# Tuning a nanobody against YugO

The target is the RCK N-terminal domain of YugO, a putative potassium channel protein from Bacillus subtilis.

Target sequence: RDHIILIGWNEKTNRLLKDLQLAAPSKTVVLIDESLTEGPLIENVHFIRGHAADDGTLKRANITEAESVMITADQYKSETDADMLSVLTLLSVKGLNPLAYCIVEILTDRFVTNAERAGANQIIG

Starting nanobody, numbered sequentially along the chain: QLQLVESGGGLVQAGGSMRLSCAASRNLFFFYRGWHRQAPGKQRELVAKIFFESITYADSVKGRFTISRDNTKNTVYLQMNSLKVEDTAVYYCAAYSVLVDEWYWGQGTQVTVSS

Modelled complex:
Amino acid sequence: RDHIILIGWNEKTNRLLKDLQLAAPSKTVVLIDESLTEGPLIENVHFIRGHAADDGTLKRANITEAESVMITADQYKSETDADMLSVLTLLSVKGLNPLAYCIVEILTDRFVTNAERAGANQIIG
Amino acid sequence: QLQLVESGGGLVQAGGSMRLSCAASRNLFFFYRGWHRQAPGKQRELVAKIFFESITYADSVKGRFTISRDNTKNTVYLQMNSLKVEDTAVYYCAAYSVLVDEWYWGQGTQVTVSS
């Protein structure tokens, strides 16, 4: 409840998680990653293995009660495919929780407008 | 783009108080927010910062300055009490994005403490 959802395990999400552990130790974080077999063993950090654009995965992460969602680009895809997936994931997130604050990593200029129209509150690249 | 708008500042006598405000043009999620200052001929230095539950002060201002925020207004405040002539500087509102490792700065406001 009022938790943070991090989508993708990578250097960006790892760095953010470290800062949050120091600055907000009581904040619940849900990490979603498709390929990772087990998450970091950290108090108040919960791992869900799954495809983040899948409504079932997002519901397991309790998306409707999430404060914020950070969508990072899939590092194992081409930039174009990663951005397409990120926009799809954003649409799924906003469809299930329109009030969540969504930060989306977009790697190519051509998809920035799509992410904005899909409801991104902040776009990073 | 992100804009940080500072208000407050000006002239105050030593021992006096002053409050600075910094409004952000949008909600800043996963940003450190804070204040830095730069006295003539010196480098810009951290005064105070806040991120979630973590608050940090420079040793020179501990006990005299208080940082706070109002998330409904996207605004951070710096309450400066027991001001000293040494506090004279241009004060800059700052935001640091953890996600992109970038600093964003306000225009700066002059604080002058007279004896």
């Amino acid at each position: 409840r009022d938790h943070i959802i991090l989508i993708g395990w990578n250097e960006k999400t790892n760095r953010l998680l470290k800062d949050l552990q120091l600055a907000a130790p009581s904040k619940t974080v849900v990490l979603i990653d498709e390929s990772l077999t087990e998450g970091p063993l950290i108090e108040n950090v919960h791992f869900i293995r799954g495809h983040a654009a899948d409504d079932g995965t997002l519901k397991r992460a309790n998306i409707t009660e999430a404060e914020s969602v950070m969508i990072t680009a899939d590092q194992y895809k081409s930039e174009t495919d990663a951005d397409m997936l990120s926009v799809l994931t954003l649409l799924s997130v906003k469809g299930l929780n329109p009030l969540a604050y969504c930060i989306v990593e977009i790697l190519t200029d051509r998809f920035v407008t799509n992410a904005e129209r899909a409801g991104a509150n902040q776009i990073i690249g | 783009q992100l804009q940080l708008v500072e208000s407050g500042g000006g002239l105050v006598q030593a021992g006096g108080s002053m409050r600075l405000s910094c409004a952000a043009s949008r909600n800043l999620f996963f940003f450190y927010r804070g204040w830095h200052r730069q006295a003539p001929g010196k480098q810009r230095e951290l005064v105070a910062k806040i991120f979630f539950e973590s608050i940090t002060y420079a040793d020179s201002v501990k006990g005299r300055f208080t940082i706070s925020r109002d998330n409904t207004k996207n605004t951070v405040y710096l309450q400066m009490n027991s001001l000293k002539v040494e506090d004279t500087a241009v004060y800059y509102c700052a935001a640091y994005s953890v996600l992109v490792d970038e600093w964003y700065w306000g225009q700066g406001t002059q604080v002058t403490v007279s004896s």

Every structure and binding outcome here is predicted by computer rather than measured.

## Round 1: R26L and E53Y

The starting nanobody is our template. Its Arg26, in CDR1, grazes target Tyr101 and Gln122, while Glu53, in CDR2, hydrogen-bonds to target Ser26 and, backbone to backbone, to Ala23. Is binding lost with R26L and E53Y?

No, it is predicted to be preserved, and the template stays. Leu26 makes no lasting contact, while Tyr53 keeps the backbone bond and rests against target Ala24. Neither original side chain seems essential.

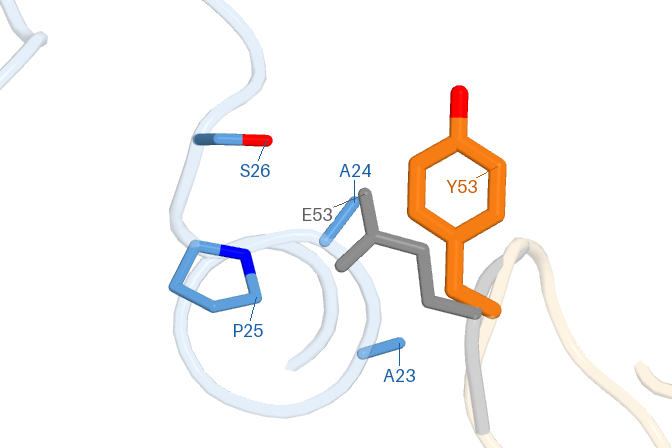
E53Y, with the old side chain gray, the new one orange, and target Ala23, Ala24, Pro25 and Ser26 blue. The close-ups each come from a single predicted structure, whose polar contacts are dashed; the text counts only contacts that most of the models share.

## Round 2: F29I and E53G

Binder Phe29 lies against target Glu67, Ser68 and Tyr101, and binder Glu53 bonds to Ala23 and Ser26. Do you think F29I and E53G leave the target bound more firmly than the template does?

No, less firmly in the prediction, so both are dropped. Ile29 touches target Tyr101 and Ile103, but Gly53 only brushes Ala23, and CDR3 loses its backbone bonds to target Arg15. Glycine's flexibility may loosen CDR2, though either mutation could be responsible.

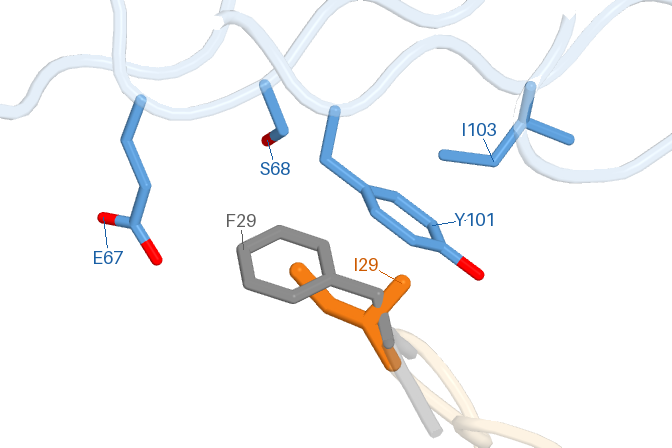
F29I beside target Glu67, Ser68, Tyr101 and Ile103.

## Round 3: L99E

Leu99, in CDR3, nestles among target Leu16, Met70 and Ile103, and its backbone bonds to Arg15. True or false: compared with the template, L99E changes binding very little.

False; predicted binding deteriorates, though only slightly, and leucine stays. Of those partners, Glu99 keeps only Met70. A charged carboxylate probably suits this oily patch poorly, and new CDR1 contacts may cushion the loss.

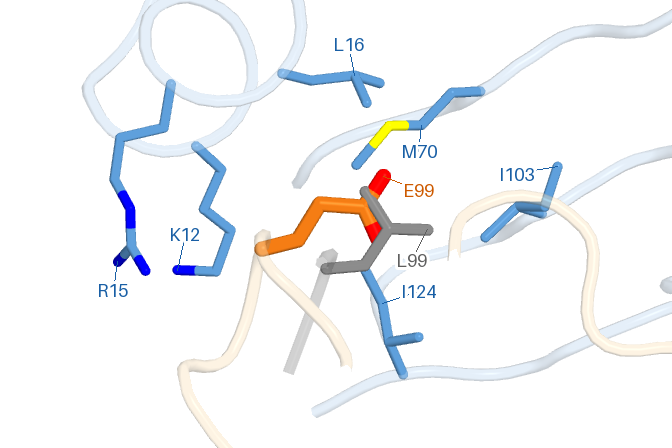
L99E among target Lys12, Arg15, Leu16, Met70, Ile103 and Ile124.

## Round 4: F29I and F52Y

Binder Phe29 meets target Glu67, Ser68 and Tyr101, while Phe52, in CDR2, covers target Ile4, Leu20, Ala23 and Ala24. If F29I and F52Y went into the binder, would the complex be more or less stable?

More stable, as modelled, and this becomes the template. Ile29 keeps target Tyr101, and Tyr52 keeps Leu20, Ala23 and Ala24. Binder Arg26 and Tyr32 gain hydrogen bonds to target Gln122 and Asp19, respectively, although Glu53 loses its bond to target Ser26. The loops may settle better overall, but neither mutation can take the credit alone.

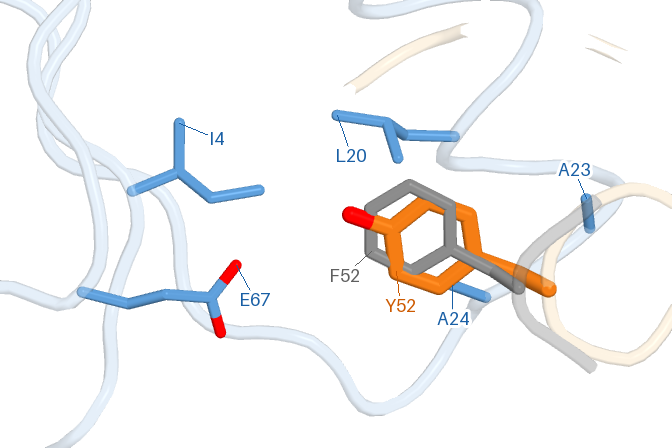
F52Y with target Ile4, Leu20, Ala23, Ala24 and Glu67.

## Round 5: E53D

Binder Glu53 now holds only its backbone bond to target Ala23. If we introduce E53D, should we expect the binder to improve?

No, expect no meaningful change; the template stays. Asp53 keeps that bond, which plausibly does not depend on side-chain length. Binder Tyr52 and Ser54 gain hydrogen bonds and Leu99 leaves target Ile103, with no evident net effect.

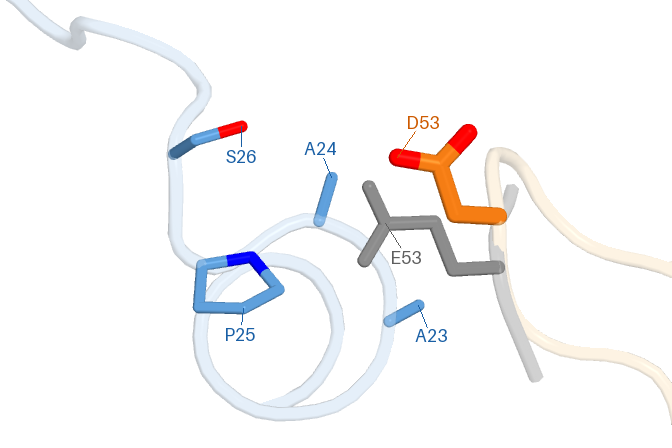
E53D next to target Ala23, Ala24, Pro25 and Ser26.

## Round 6: F31Y and V100A

Phe31, in CDR1, scarcely reaches target Gln122, and Val100, in CDR3, leans on target Ile124. How would F31Y and V100A change the interaction?

They are predicted to strengthen it slightly, and both join the template. Tyr31 lies against Gln122 and hydrogen-bonds to it, while Ala100 has no steady partner. The added hydroxyl is a plausible source of the gain, though the pair leaves that unproven.

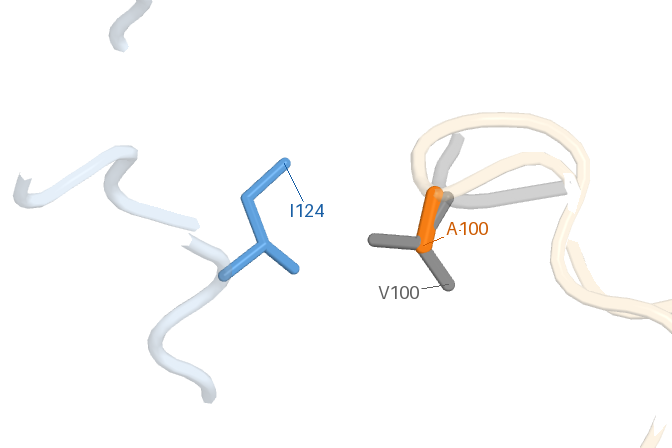
V100A beside target Ile124.

## Round 7: R26S and N27W

Binder Arg26 now rests on target Gln122, and Asn27 touches target Tyr101 and makes a backbone hydrogen bond to it. Is binding lost with R26S and N27W?

Yes, predicted binding declines slightly, so neither is kept. Ser26 lets go of the target, while Trp27 simply repeats asparagine's contacts. The large ring seems to add little to offset the lost arginine contact.

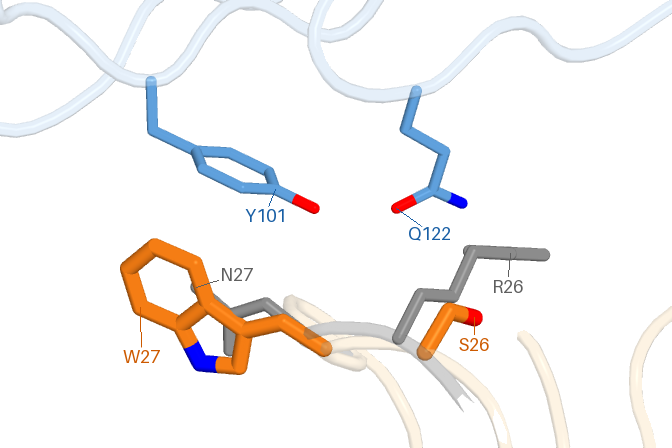
N27W and R26S with target Tyr101 and Gln122.

## Round 8: Y31P and S54G

Binder Tyr31 bonds to target Gln122, and Ser54, in CDR2, sits against target Ala23. Would you say Y31P and S54G leave the target held more firmly than the template does?

No, far less firmly by prediction, and the template stands. The binder cannot be placed reliably, so contacts offer no explanation. Proline restricts the backbone and removes its amide hydrogen, whereas glycine frees it; either could disturb a binding loop.

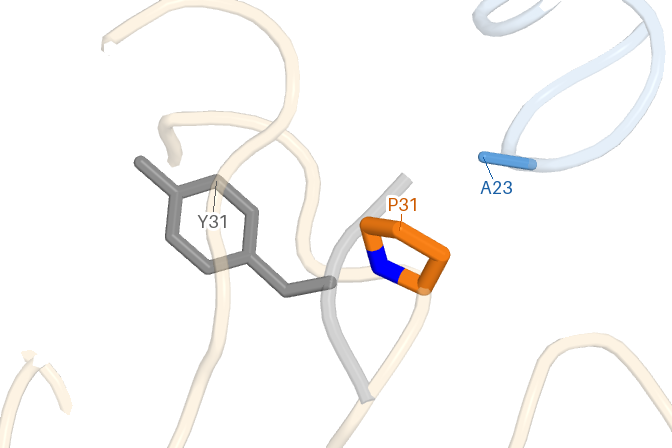
Y31P, with the old binder laid onto the new pose and target Ala23 drawn.

## Round 9: F30H and D101E

Phe30, in CDR1, contacts target Ile4, Leu16 and Ile103, while Asp101, in CDR3, just skims target Arg15. True or false: F30H and D101E change binding very little.

True, according to the prediction, and the template is unchanged. His30 keeps Ile4 and Leu16 and trades Ile103 for a hydrogen bond to target Ser68. Glu101 forms a salt bridge with Arg15. The polar gains may balance lost hydrophobic contact, or both mutations may be nearly neutral.

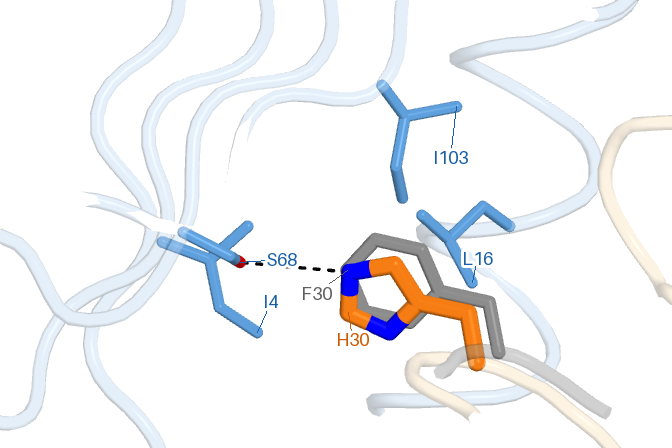
F30H among target Ile4, Leu16, Ser68 and Ile103.

## Round 10: N27A and V98W

Binder Asn27 lies against target Tyr101. Val98, in CDR3, touches Arg15 and Leu16 on a target helix, with a backbone bond to Arg15. With N27A and V98W, would the complex be more or less stable?

Far less stable, as computed, so both are discarded. Ala27 keeps only its backbone bond. Trp98 adds contacts with target Lys12 and Asp19, but binder Tyr31 loses its bond to Gln122, Tyr32 its packing against Asp19, and Phe51 its contact with Leu20. The bulky ring may win local contacts by displacing the other loops.

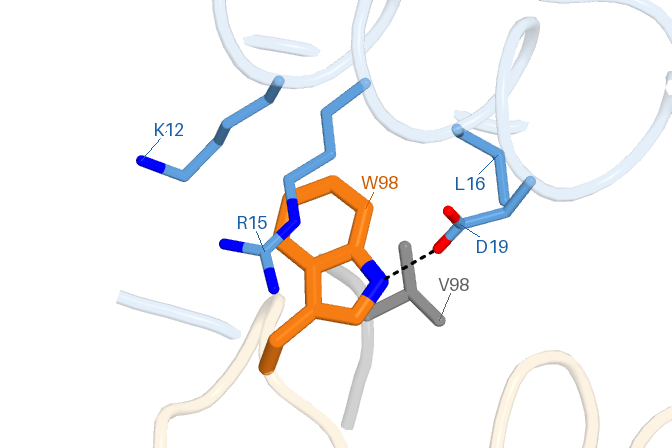
V98W beside target Lys12, Arg15, Leu16 and Asp19.

## Round 11: F51I and S54V

Phe51, in CDR2, spans target Asp19, Leu20 and Ala23, and binder Ser54 also meets Ala23. Should we expect F51I and S54V to improve the binder?

No, expect a steep decline; the template stays. No trustworthy arrangement of the complex emerges. Perhaps isoleucine cannot replace a flat ring against the helix, or valine crowds a spot suited to serine.

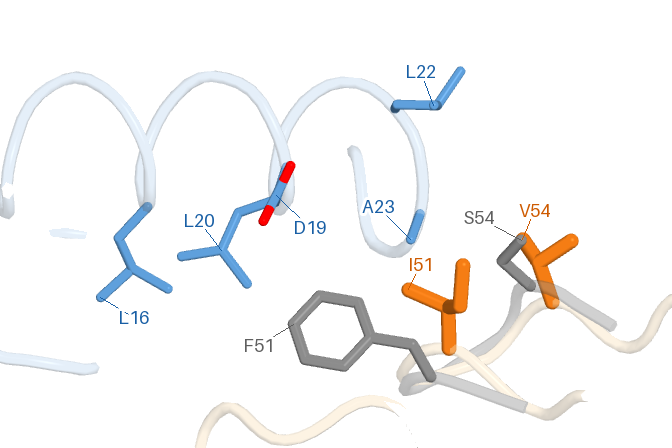
F51I and S54V with target Leu16, Asp19, Leu20, Leu22 and Ala23.

## Round 12: N27I and F30M

Binder Asn27 contacts target Tyr101, and Phe30 sits among target Ile4, Leu16 and Ile103. What would N27I and F30M do to the interaction?

They would weaken it, the model predicts, and neither is carried forward. Ile27 preserves asparagine's contacts. Met30 leaves Ile103 and reaches target Leu20 and Met70, while binder Val98 and Leu99 lose their backbone bonds to target Arg15. Replacing the ring with a flexible chain may shift CDR3, which shares this patch.

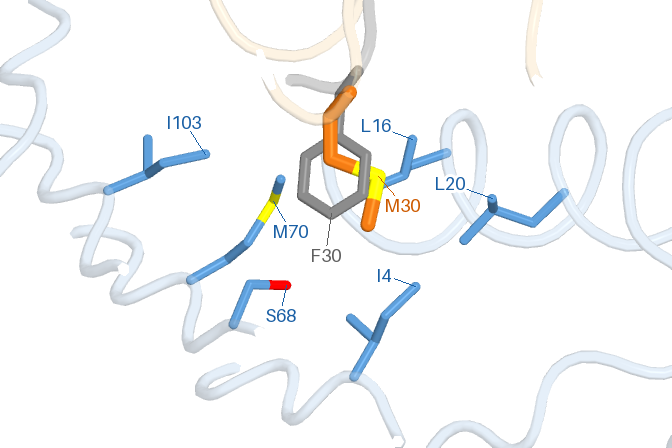
F30M among target Ile4, Leu16, Leu20, Ser68, Met70 and Ile103.

## Round 13: Y31F and Y52R

Binder Tyr31 hydrogen-bonds to target Gln122, and Tyr52 covers target Leu20, Ala23 and Ala24. Is binding lost with Y31F and Y52R?

Yes, predicted binding falls sharply, so both tyrosines stay. Phe31 touches Gln122 without bonding to it. Arg52 gains a salt bridge with target Glu67 but approaches the positive target Lys27, and binder Glu53 loses its backbone bond to Ala23. Repulsion and lost hydrogen bonds probably outweigh the bridge.

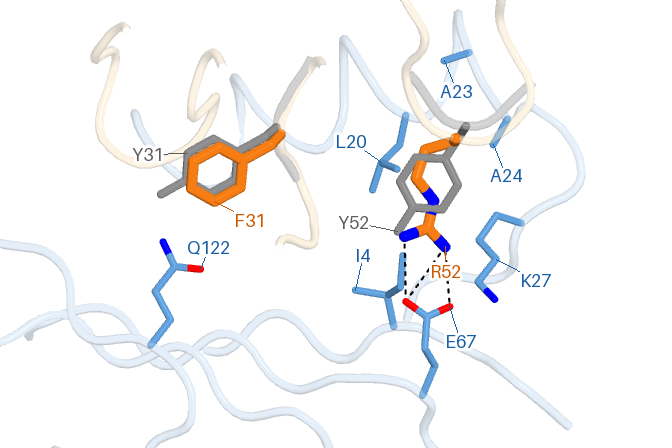
Y52R and Y31F with target Ile4, Leu20, Ala23, Ala24, Lys27, Glu67 and Gln122.

## Round 14: N27R

Binder Asn27 engages only target Tyr101, through packing and a backbone bond. Do you expect N27R to leave the target bound more firmly than the template does?

Yes, slightly more firmly in the prediction, making this the new template. Arg27 keeps both contacts and adds a salt bridge with target Glu67. Its long, positive side chain likely helps by reaching that carboxylate without disturbing other contacts.

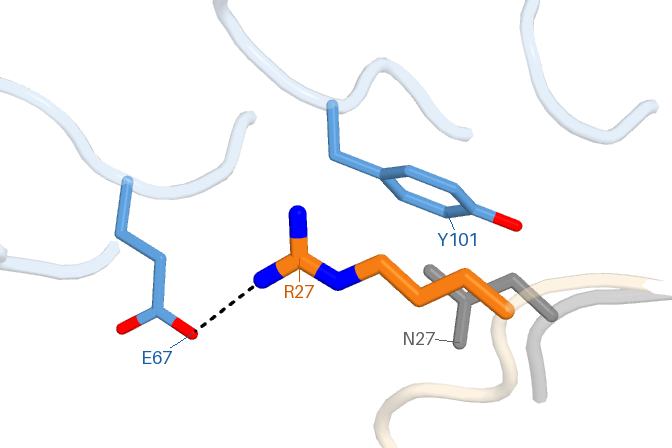
N27R beside target Glu67 and Tyr101.

## Round 15: R27N and Y31T

Binder Arg27 pairs with target Glu67, and Tyr31 bonds to target Gln122. True or false: R27N and Y31T make very little difference to binding.

False; predicted binding deteriorates, and the template holds. Asn27 gives up the salt bridge, Thr31 finds no lasting contact, and binder Leu99 loses its bond to target Arg15. Reversing N27R should cost only a little, so threonine probably adds to the loss, being too short to reach Gln122.

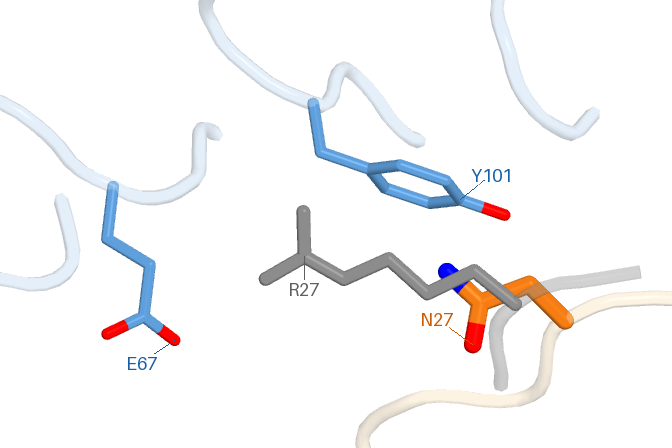
R27N beside target Glu67 and Tyr101.

## Round 16: F51D and E53L

Binder Phe51 lies across target Asp19, Leu20 and Ala23, and binder Glu53 shares a backbone bond with Ala23. Would F51D and E53L make the complex more or less stable?

Much less stable, as modelled, and neither is adopted. The binder's placement is too uncertain to read contacts from. Position 53 has tolerated tyrosine and aspartate, so suspicion falls on Asp51, which removes the ring and could bring negative charge near target Asp19.

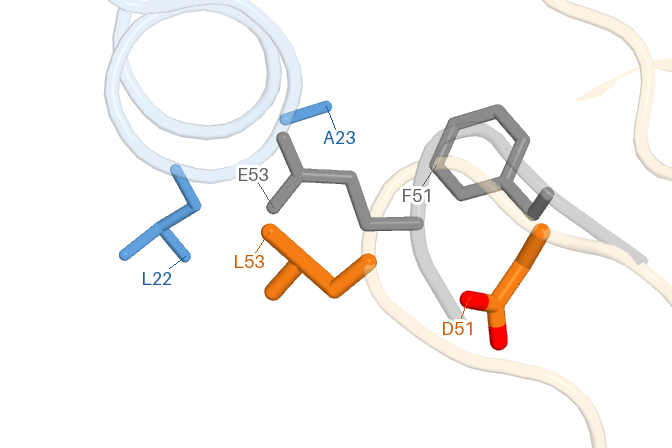
E53L and F51D, with the old binder laid onto the new pose and target Leu22 and Ala23 drawn.

## The resulting nanobody

The best design is the template from round 14, carrying N27R, F29I, F31Y, F52Y and V100A. It is predicted to bind far better than the start, and its interface is modelled with confidence.

Final sequence: QLQLVESGGGLVQAGGSMRLSCAASRRLIFYYRGWHRQAPGKQRELVAKIFYESITYADSVKGRFTISRDNTKNTVYLQMNSLKVEDTAVYYCAAYSVLADEWYWGQGTQVTVSS

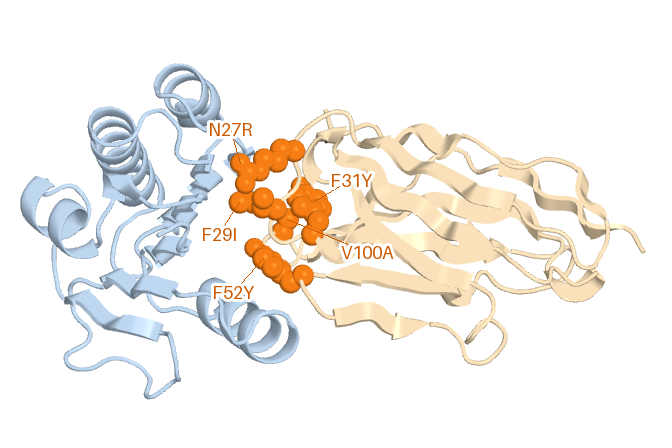
The final complex, with the target pale blue, the binder pale orange and side chains that differ from the start as orange spheres.

## What this target wants from a binder

The predictions favor hydrophobic cover for target Ile4, Leu16, Leu20, Ala23, Met70 and Ile103. The binder supplies it with rings at 30, 51 and 52, a compact valine at 98 and leucine at 99, while Ile29 meets target Tyr101 and Ile103.

Around that core, they favor polar groups that reach a partner: binder Arg27 to target Glu67, Tyr31 to Gln122 and Tyr32 to Asp19. Backbone bonds from binder 27 to target Tyr101, 53 to Ala23, and 98 and 99 to Arg15 complete the interface. The side chain at 53 has some latitude.

The predictions disfavor glutamate at binder position 99. Less certainly, because these mutations come in pairs, they also disfavor losing the ring at 51, arginine at 52, tryptophan at 98, methionine at 30, proline or threonine at 31, and glycine at 53 or 54. A new contact seems most useful when the core contacts survive it.